# Side-chain replacements in a minibinder against a cysteine-rich CPCC domain-containing protein

The starting design is a helical minibinder of 79 residues that rests its first and third helices against loops of the target, a cysteine-rich CPCC domain-containing protein. All structures and binding outcomes described here are predictions, with no experimental measurement behind them.

Target sequence: MNKSKKNIIIIDGSEFVHCPVCGTLTAVYDICDKCGWQNTGETNIDGGPNHMTLAEAKKAYAEGREIN

Starting binder sequence: SEEARARARRNAQINEIVREMAGMMREKARKEYVGSPRLERLRDEMLREIDAAEAMEDPNEKLRTLFDVLSRYKKAAAQ

Here is the predicted structure of the unmutated complex.
């Protein structure tokens, strides 16, 4: 399991990551502008603010469906 | 029980994230939602909703509510 801090980019004192669903640069604790994934950092995805798991979101995104 | 301890650890993690996210959202709202009466009203409304979210009892509801607030106000501000 990759640690999220390896992928963290600091811009103006704020932390950014590549969205785990679509790869778009997204602020930590923000909503991905491209796919709508709600980025909670290393929080348990199963029961977080998203209405589906990361695996389900990746599948939906790959199939062109809306996530959340 | 082990389930109860796991739930407590997860809740603590979520509450920490809620605190950090709420702080970031407030800071961003105060810096970015300015320059017009419309944006300043959005800022004030958003700040009230962040306070209301942090006042909730359930950590999962707090977090879901914060993301709902963020989504709605990003959309409103992008008008």
């Amino acid at each position: 399991m990759n640690k999220s801090k390896k992928n963290i980019i600091i811009i103006d004192g704020s932390e950014f990551v590549h969205c785990p669903v679509c790869g778009t640069l997204t602020a930590v604790y923000d909503i991905c502008d491209k796919c709508g994934w709600q980025n909670t950092g290393e929080t348990n995805i199963d029961g977080g603010p998203n209405h589906m798991t990361l695996a389900e979101a990746k599948k939906a995104y790959a199939e062109g469906r809306e996530i959340n | 029980s082990e389930e109860a301890r796991a739930r407590a650890r997860r809740n603590a993690q979520i509450n920490e994230i809620v605190r950090e996210m709420a702080g970031m959202m407030r800071e961003k709202a105060r810096k970015e939602y300015v320059g017009s009466p419309r944006l300043e009203r959005l800022r004030d409304e958003m700040l009230r909703e962040i306070d209301a979210a942090e006042a909730m009892e359930d950590p999962n509801e707090k977090l879901r509510t914060l993301f709902d607030v963020l989504s709605r106000y990003k959309k409103a501000a992008a008008q």

On helix 1, binder residues I17, E20, M21 and M24 gather around target Y29, with E20 hydrogen bonding to it and I17 also reaching target T43. On helix 3, binder L63 and R64 lie against target P49, while F67 spans target Y29, I31, Q38, T40 and P49. Binder L70 meets target D30 and I31, and binder K74 forms a salt bridge with the same aspartate.

1. L70I with K74R: a better binder by prediction. Binder L70 lies against target D30 and I31, whereas isoleucine only brushes target Y29 and D30. Arginine keeps the salt bridge to target D30, and binder M24 gains contact with target V28. The broad guanidinium group may suit the aspartate better than lysine does, though neither replacement is tested alone. Both enter the current lead.

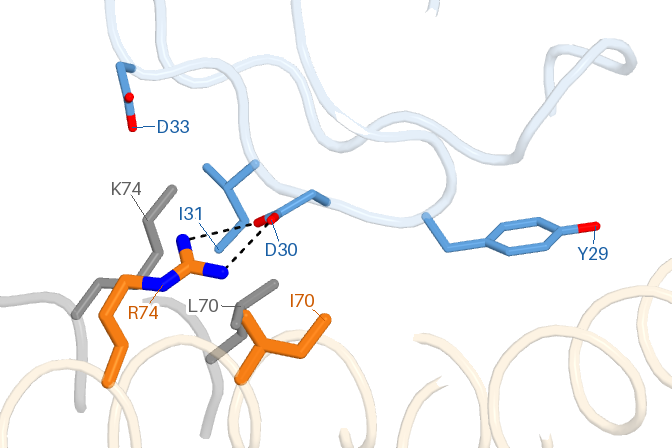
Binder replacements L70I and K74R near target Y29, D30, I31 and D33, with old side chains in gray, new ones in orange and target residues in blue. Throughout, dashed lines are the polar contacts of just the one model drawn; a bond that most other predictions lack is treated as absent in the text.

2. Predicted affinity for the A8E, R10E and R74K variant goes down. Binder position 8 has no lasting contact in either form, and the restored lysine pairs with both target D30 and D33. Glutamate at position 10, however, loses the arginine's hydrogen bond to the backbone of target D46 and may be repelled by that acidic residue. This is a plausible cause, although the lysine could contribute. The lead is unchanged.

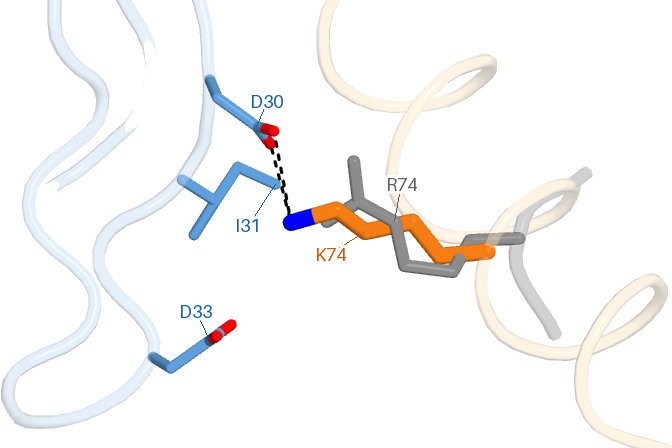
Binder replacement R74K beside target D30, I31 and D33.

3. Relative to the current lead, K28R with R64M and R74Q is predicted to strongly disfavor complex formation. In the lead, binder K28 and R64 only graze target D30 and P49, respectively, while R74 forms a salt bridge with target D30. The variant cannot be placed reliably and is discarded. Glutamine cannot supply that ion pair, which may account for part of the loss.

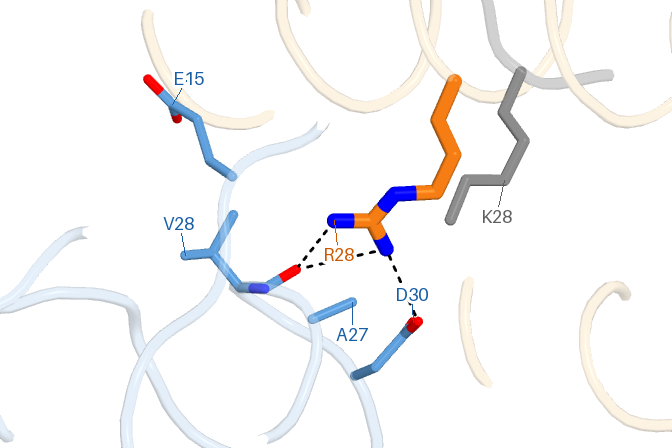
Binder replacement K28R with target E15, A27, V28 and D30.

4. Assessed with I14M and F67Y, the modelled binder falls far short of the current lead. Binder I14 ordinarily rests on target I45, and F67 sits among target Y29, D30, I31, Q38, N39, T40 and P49. An added hydroxyl may be hard to accommodate in so enclosed a site, but no dependable complex emerges to show this, and the methionine may share responsibility. Neither is retained.

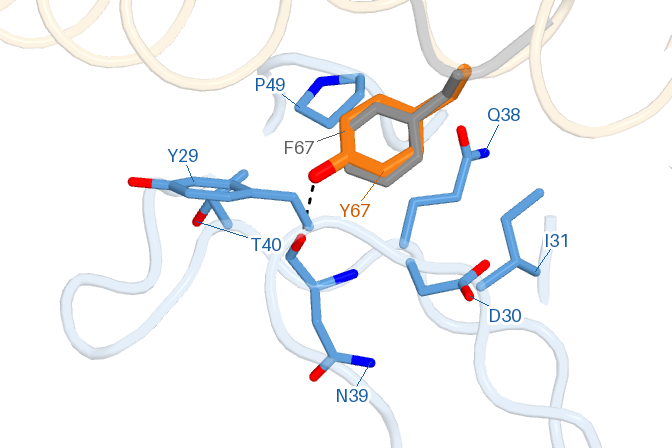
Binder replacement F67Y among target Y29, I31, Q38, T40 and P49.

5. According to the prediction, the I17M, E20Y and M24W variant binds the target far worse than the current lead. All three original side chains touch target Y29, with binder E20 providing a hydrogen bond and I17 extending to target T40 and I45. Two new aromatic rings could crowd this patch, an inference only, since the variant's position is uncertain. The lead stands.

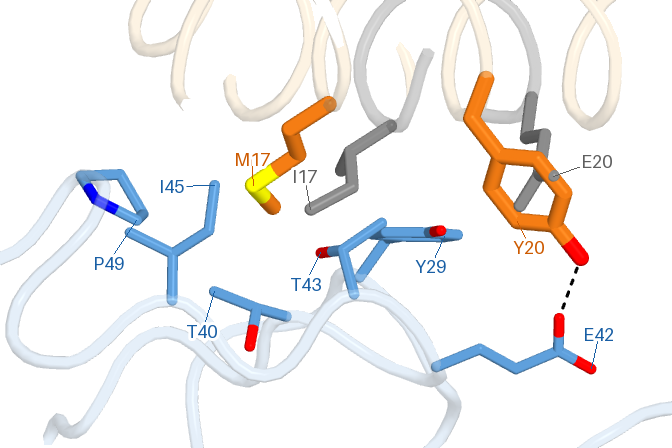
Binder replacements I17M and E20Y near target Y29, T40, T43 and I45.

6. R10M, M21Q and I70V together: a much worse binder in the computation. In the lead, binder R10 hydrogen bonds to the backbone of target D46, M21 lies on target Y29, and I70 lightly touches target Y29 and D30. Methionine cannot donate the arginine's hydrogen bond, which offers one explanation. Without a trustworthy arrangement of the complex, the three effects cannot be separated, and the set is dropped.

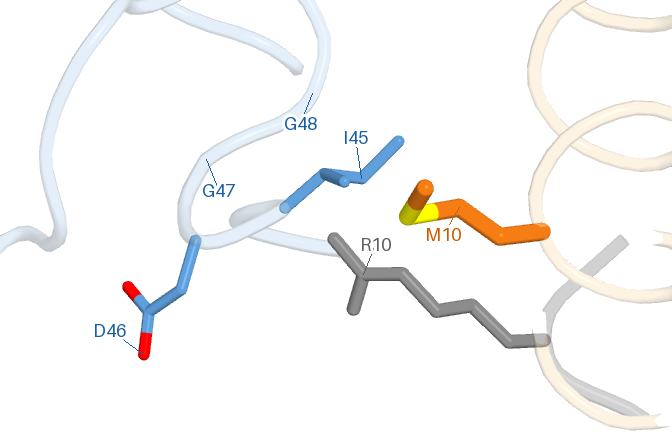
Binder replacement R10M beside target I45, D46, G47 and G48.

7. Predicted affinity for the I17N and I70L variant drops sharply. Its placement on the target is unresolved, and it is not kept. Leucine merely restores the starting residue where isoleucine makes little contact, so suspicion falls more on binder position 17. A polar amide is probably a poor substitute for isoleucine against the methyl group of target T40 and the side chain of target I45.

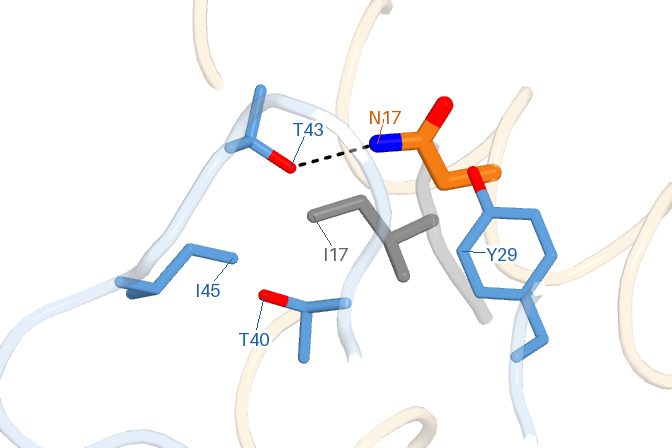
Binder replacement I17N with target Y29, T40, T43 and I45.

8. Relative to the current lead, M21V with P37E seems, in the model, to weigh heavily against complex formation. Binder M21 touches target Y29, whereas P37, on helix 2, has no persistent target contact. Valine is shorter than methionine and less favorable in a helix, and replacing the proline could alter the binder's own shape. No reliable bound structure distinguishes these possibilities, and the lead remains as it is.

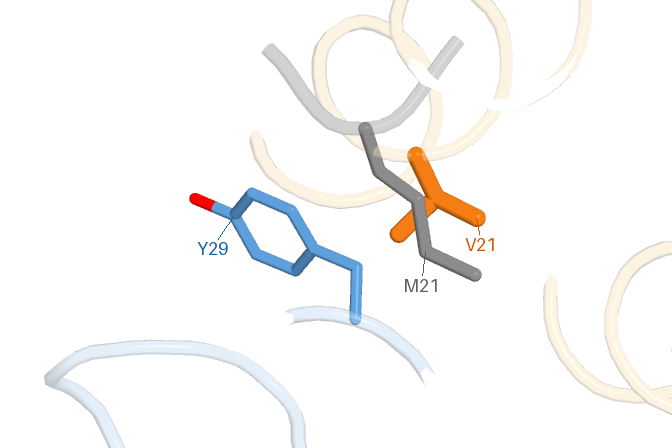
Binder replacement M21V next to target Y29.

9. Assessed with N60Q, L63S and F67H, the binder is predicted to outperform the current lead by a wide margin. Binder N60 only skims target G48 and L63 rests on target P49; glutamine and serine both hydrogen bond to the backbone of target G48, with serine still touching the proline. Histidine covers less of the target than phenylalanine, but stays against target I31, Q38 and P49 and adds a hydrogen bond to that glutamine. Contacts on helix 1 also change: binder M21 gains target Q38 and P49, M24 exchanges target V28 for D30, I17 leaves target Y29, and E20 loses its hydrogen bond to that tyrosine. Supplying partners for the loops' polar groups probably helps, although the credit belongs to the set. All three are carried forward.

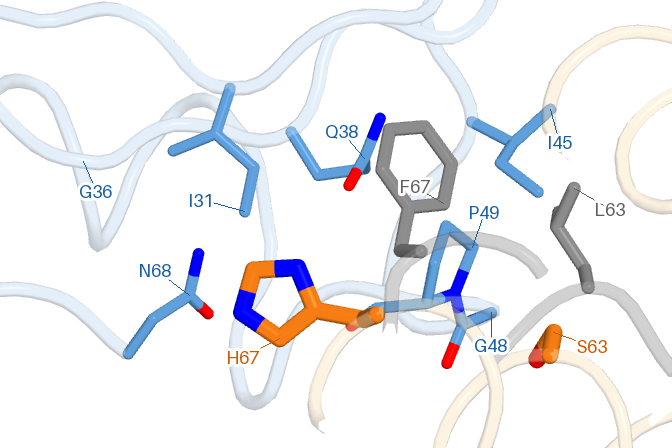
Binder replacements F67H and L63S among target I31, Q38, G48 and P49.

10. According to the prediction, the I17V, M24E and R64K variant binds much more weakly than the current lead. The original binder residues contact target T40 and I45, target Y29 and D30, and target P49 and H51, respectively. Glutamate would bring a negative charge beside target D30, while the other replacements shorten contacting side chains. These remain possible causes, as the variant finds no well-defined position. It is set aside.

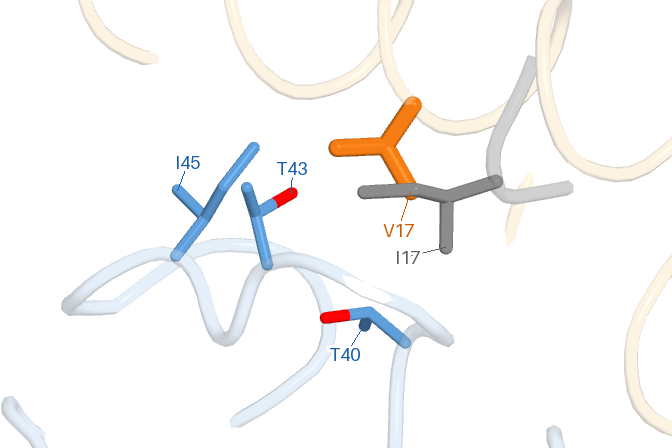
Binder replacement I17V near target T40, T43 and I45.

11. R10E, E20K and K28N: a far poorer binder, as computed. Binder K28 now forms a salt bridge with target D30 in the lead, R10 bonds to the backbone of target D46, and E20 lies against target Y29. The variant yields no credible complex and is not adopted. Removing two positive side chains that reach acidic parts of the target is a reasonable explanation.

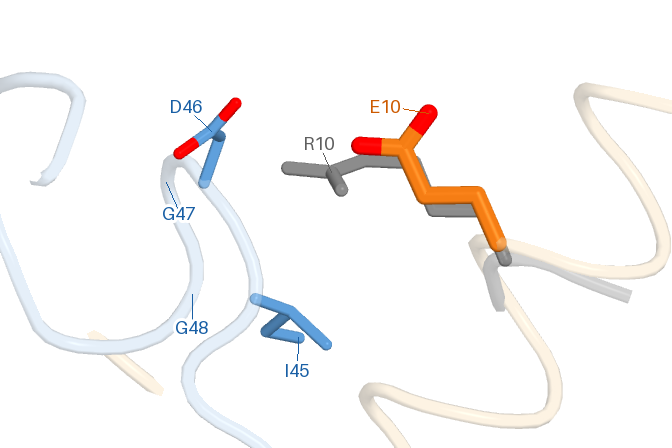
Binder replacement R10E alongside target I45, D46, G47 and G48.

12. Predicted affinity for the Q60E variant goes up. Binder Q60 lies against target G48 and hydrogen bonds to its backbone, whereas glutamate hardly touches it. Binder Q13 also loses its packing against target I45, as does binder R64 against target P49. The gain belongs to this single replacement, yet the contacts do not explain it. E60 joins the current lead.

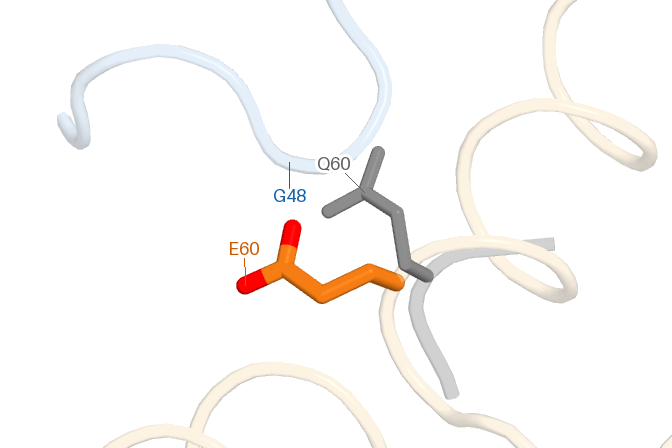
Binder replacement Q60E beside target G48.

13. Relative to the current lead, E20M with M24V and D68T is expected to disfavor complex formation greatly. Binder positions 20 and 24 still touch target Y29, but valine no longer reaches target D30, and threonine loses the aspartate's hydrogen bond to target H51. New contacts from binder I14 to target I45 and from binder M25 to target D30 apparently fail to compensate. The lead is kept.

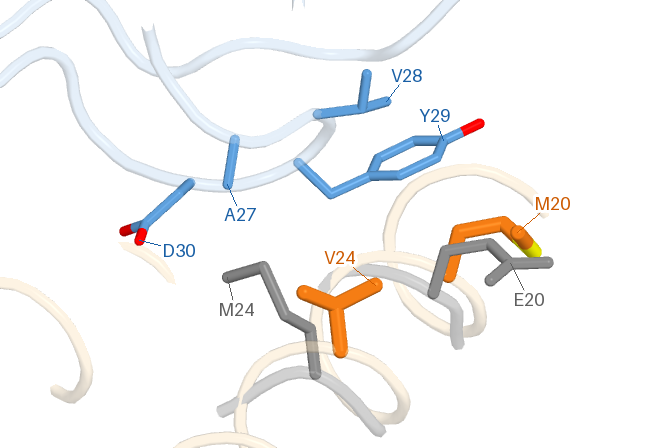
Binder replacements M24V and E20M with target A27, V28, Y29 and D30.

14. Assessed with I17R, R64S and H67N, the binder badly underperforms the current lead in the prediction. Arginine puts a charge where binder I17 meets target T40 and I45. Serine is probably too short to reproduce the contacts of binder R64 with target H51 and the backbone of target G48. Asparagine can hydrogen bond but lacks the ring that fits against target I31, Q38 and P49. The bound geometry is too uncertain to confirm any of this, and the variant is abandoned.

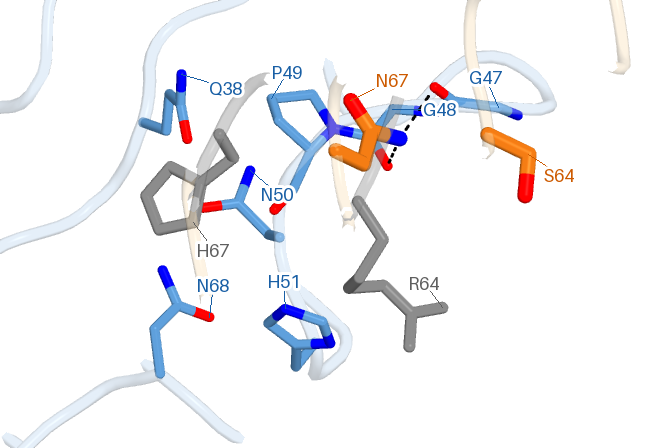
Binder replacements H67N and R64S near target Q38, G48, P49 and H51.

15. According to the prediction, the M21V, H67F and S71K variant binds far less well than the current lead. Valine retains target Y29 but loses target Q38 and P49. Phenylalanine stays against target I31 and Q38, giving up both the hydrogen bond to the latter and contact with target P49. Binder position 71 only grazes target I31 either way. A loosened hold on target Q38 and P49 is the likely cost, and nothing is carried forward.

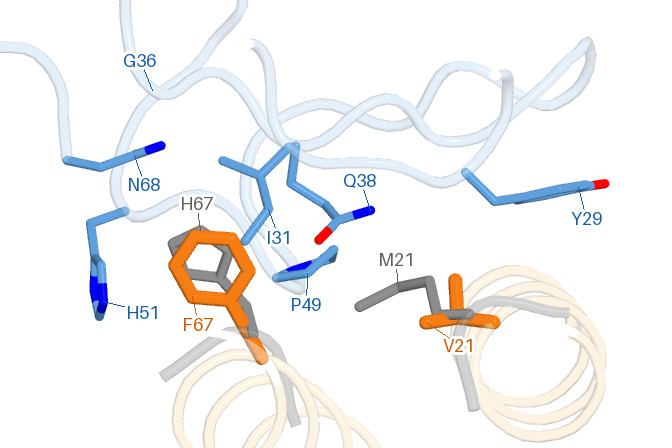
Binder replacements H67F and M21V among target Y29, I31, Q38 and P49.

16. E20K, M21Q and I70L: a better binder in the model. Lysine keeps contact with target Y29 and leucine with target I31, while glutamine retains only target P49 from the methionine's partners. Binder S63 and R64 lose their hydrogen bonds to the backbone of target G48, and S63 also leaves target P49, so the contacts offer no clear reason for the gain. Each replacement has already appeared in a much poorer variant, which shows why a combined loss cannot be assigned to every member. This becomes the current lead.

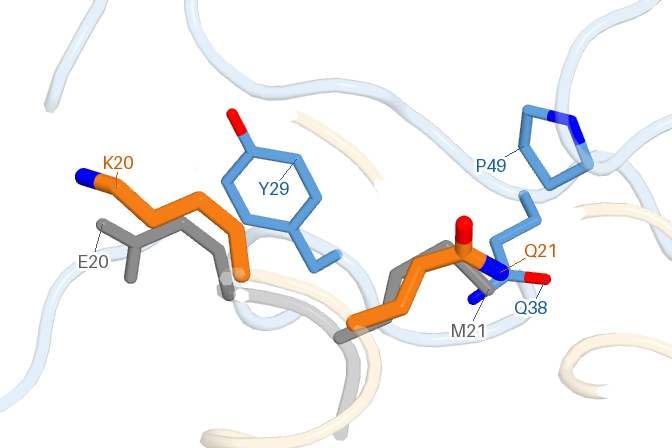
Binder replacements M21Q and E20K beside target Y29, Q38 and P49.

17. Predicted affinity for the Q13R, S63L and H67F variant falls steeply. In the lead, binder Q13 brushes target I45, S63 rests on target G48, and H67 hydrogen bonds to target Q38 and the backbone of target P49. Phenylalanine can make neither bond, and leucine may now crowd the glycine. No convincing complex is obtained, but the result agrees with a preference for histidine. The lead is unaltered.

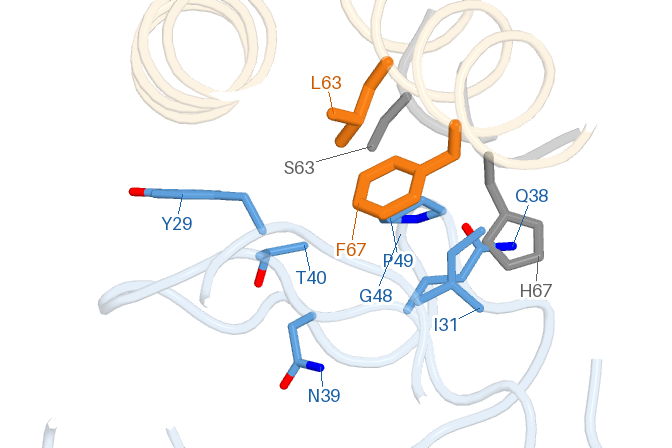
Binder replacements H67F and S63L with target I31, Q38, G48 and P49.

18. Relative to the current lead, M24S with R64D and R74Q is computed to make complex formation far less favorable. Binder M24 covers target Y29 and D30, and R64 lies against target H51. Binder R74 forms salt bridges with target D30 and D33 while touching target I31 and bonding to its backbone. The variant cannot be positioned with confidence, but smaller side chains and lost positive charge plausibly undermine all three sites. It is not retained.

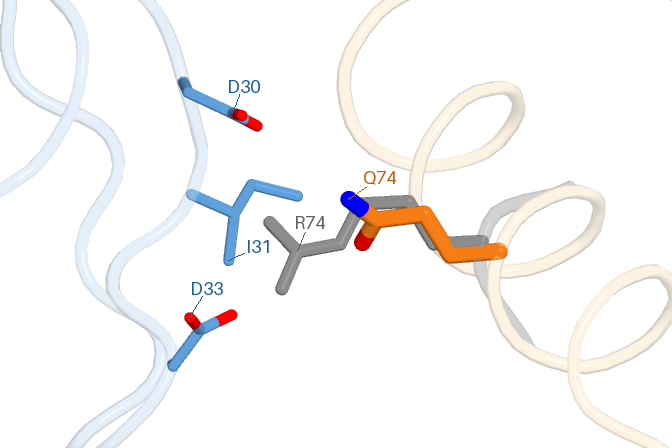
Binder replacement R74Q near target D30, I31 and D33, with the variant superimposed on the earlier design's pose.

The best design overall is variant 16, which has a confidently modelled interface and is predicted to bind far better than the starting design. It carries E20K, M21Q, N60E, L63S, F67H and K74R, with position 70 returned to leucine.

Final binder sequence: SEEARARARRNAQINEIVRKQAGMMREKARKEYVGSPRLERLRDEMLREIDAAEAMEDPEEKSRTLHDVLSRYRKAAAQ

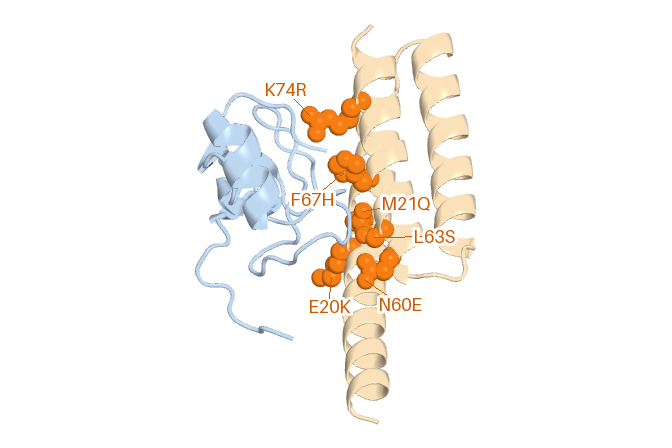
The whole final complex, with the target in pale blue, the binder in pale orange and side chains that differ from the start as orange spheres.

The predictions favor a binder that meets the target's loops with a polar ring at the center and positive charges near the aspartates. Histidine suits binder position 67, where it lies against target I31 and P49 and hydrogen bonds to target Q38 and the proline's backbone. Binder R74 pairs with target D30 and D33, K28 with target D30, and R10 reaches the backbone of target D46. Nearby, the favored design has a small serine at 63 against target G48, with binder R64 and D68 engaging target H51. Glutamate is preferred to glutamine at binder position 60, the only preference isolated by a single replacement.

Nonpolar contact comes from binder I17 on target T40 and I45, binder M24 on target Y29 and D30, and binder L70 on target I31, while positions 20 and 21 accept lysine and glutamine in that setting. Although the evidence comes from combined replacements, the predictions argue against changing the size or polarity of binder I17 and M24, placing valine at 21, exchanging H67 for phenylalanine or asparagine, and removing positive charge from positions 10, 28, 64 and 74.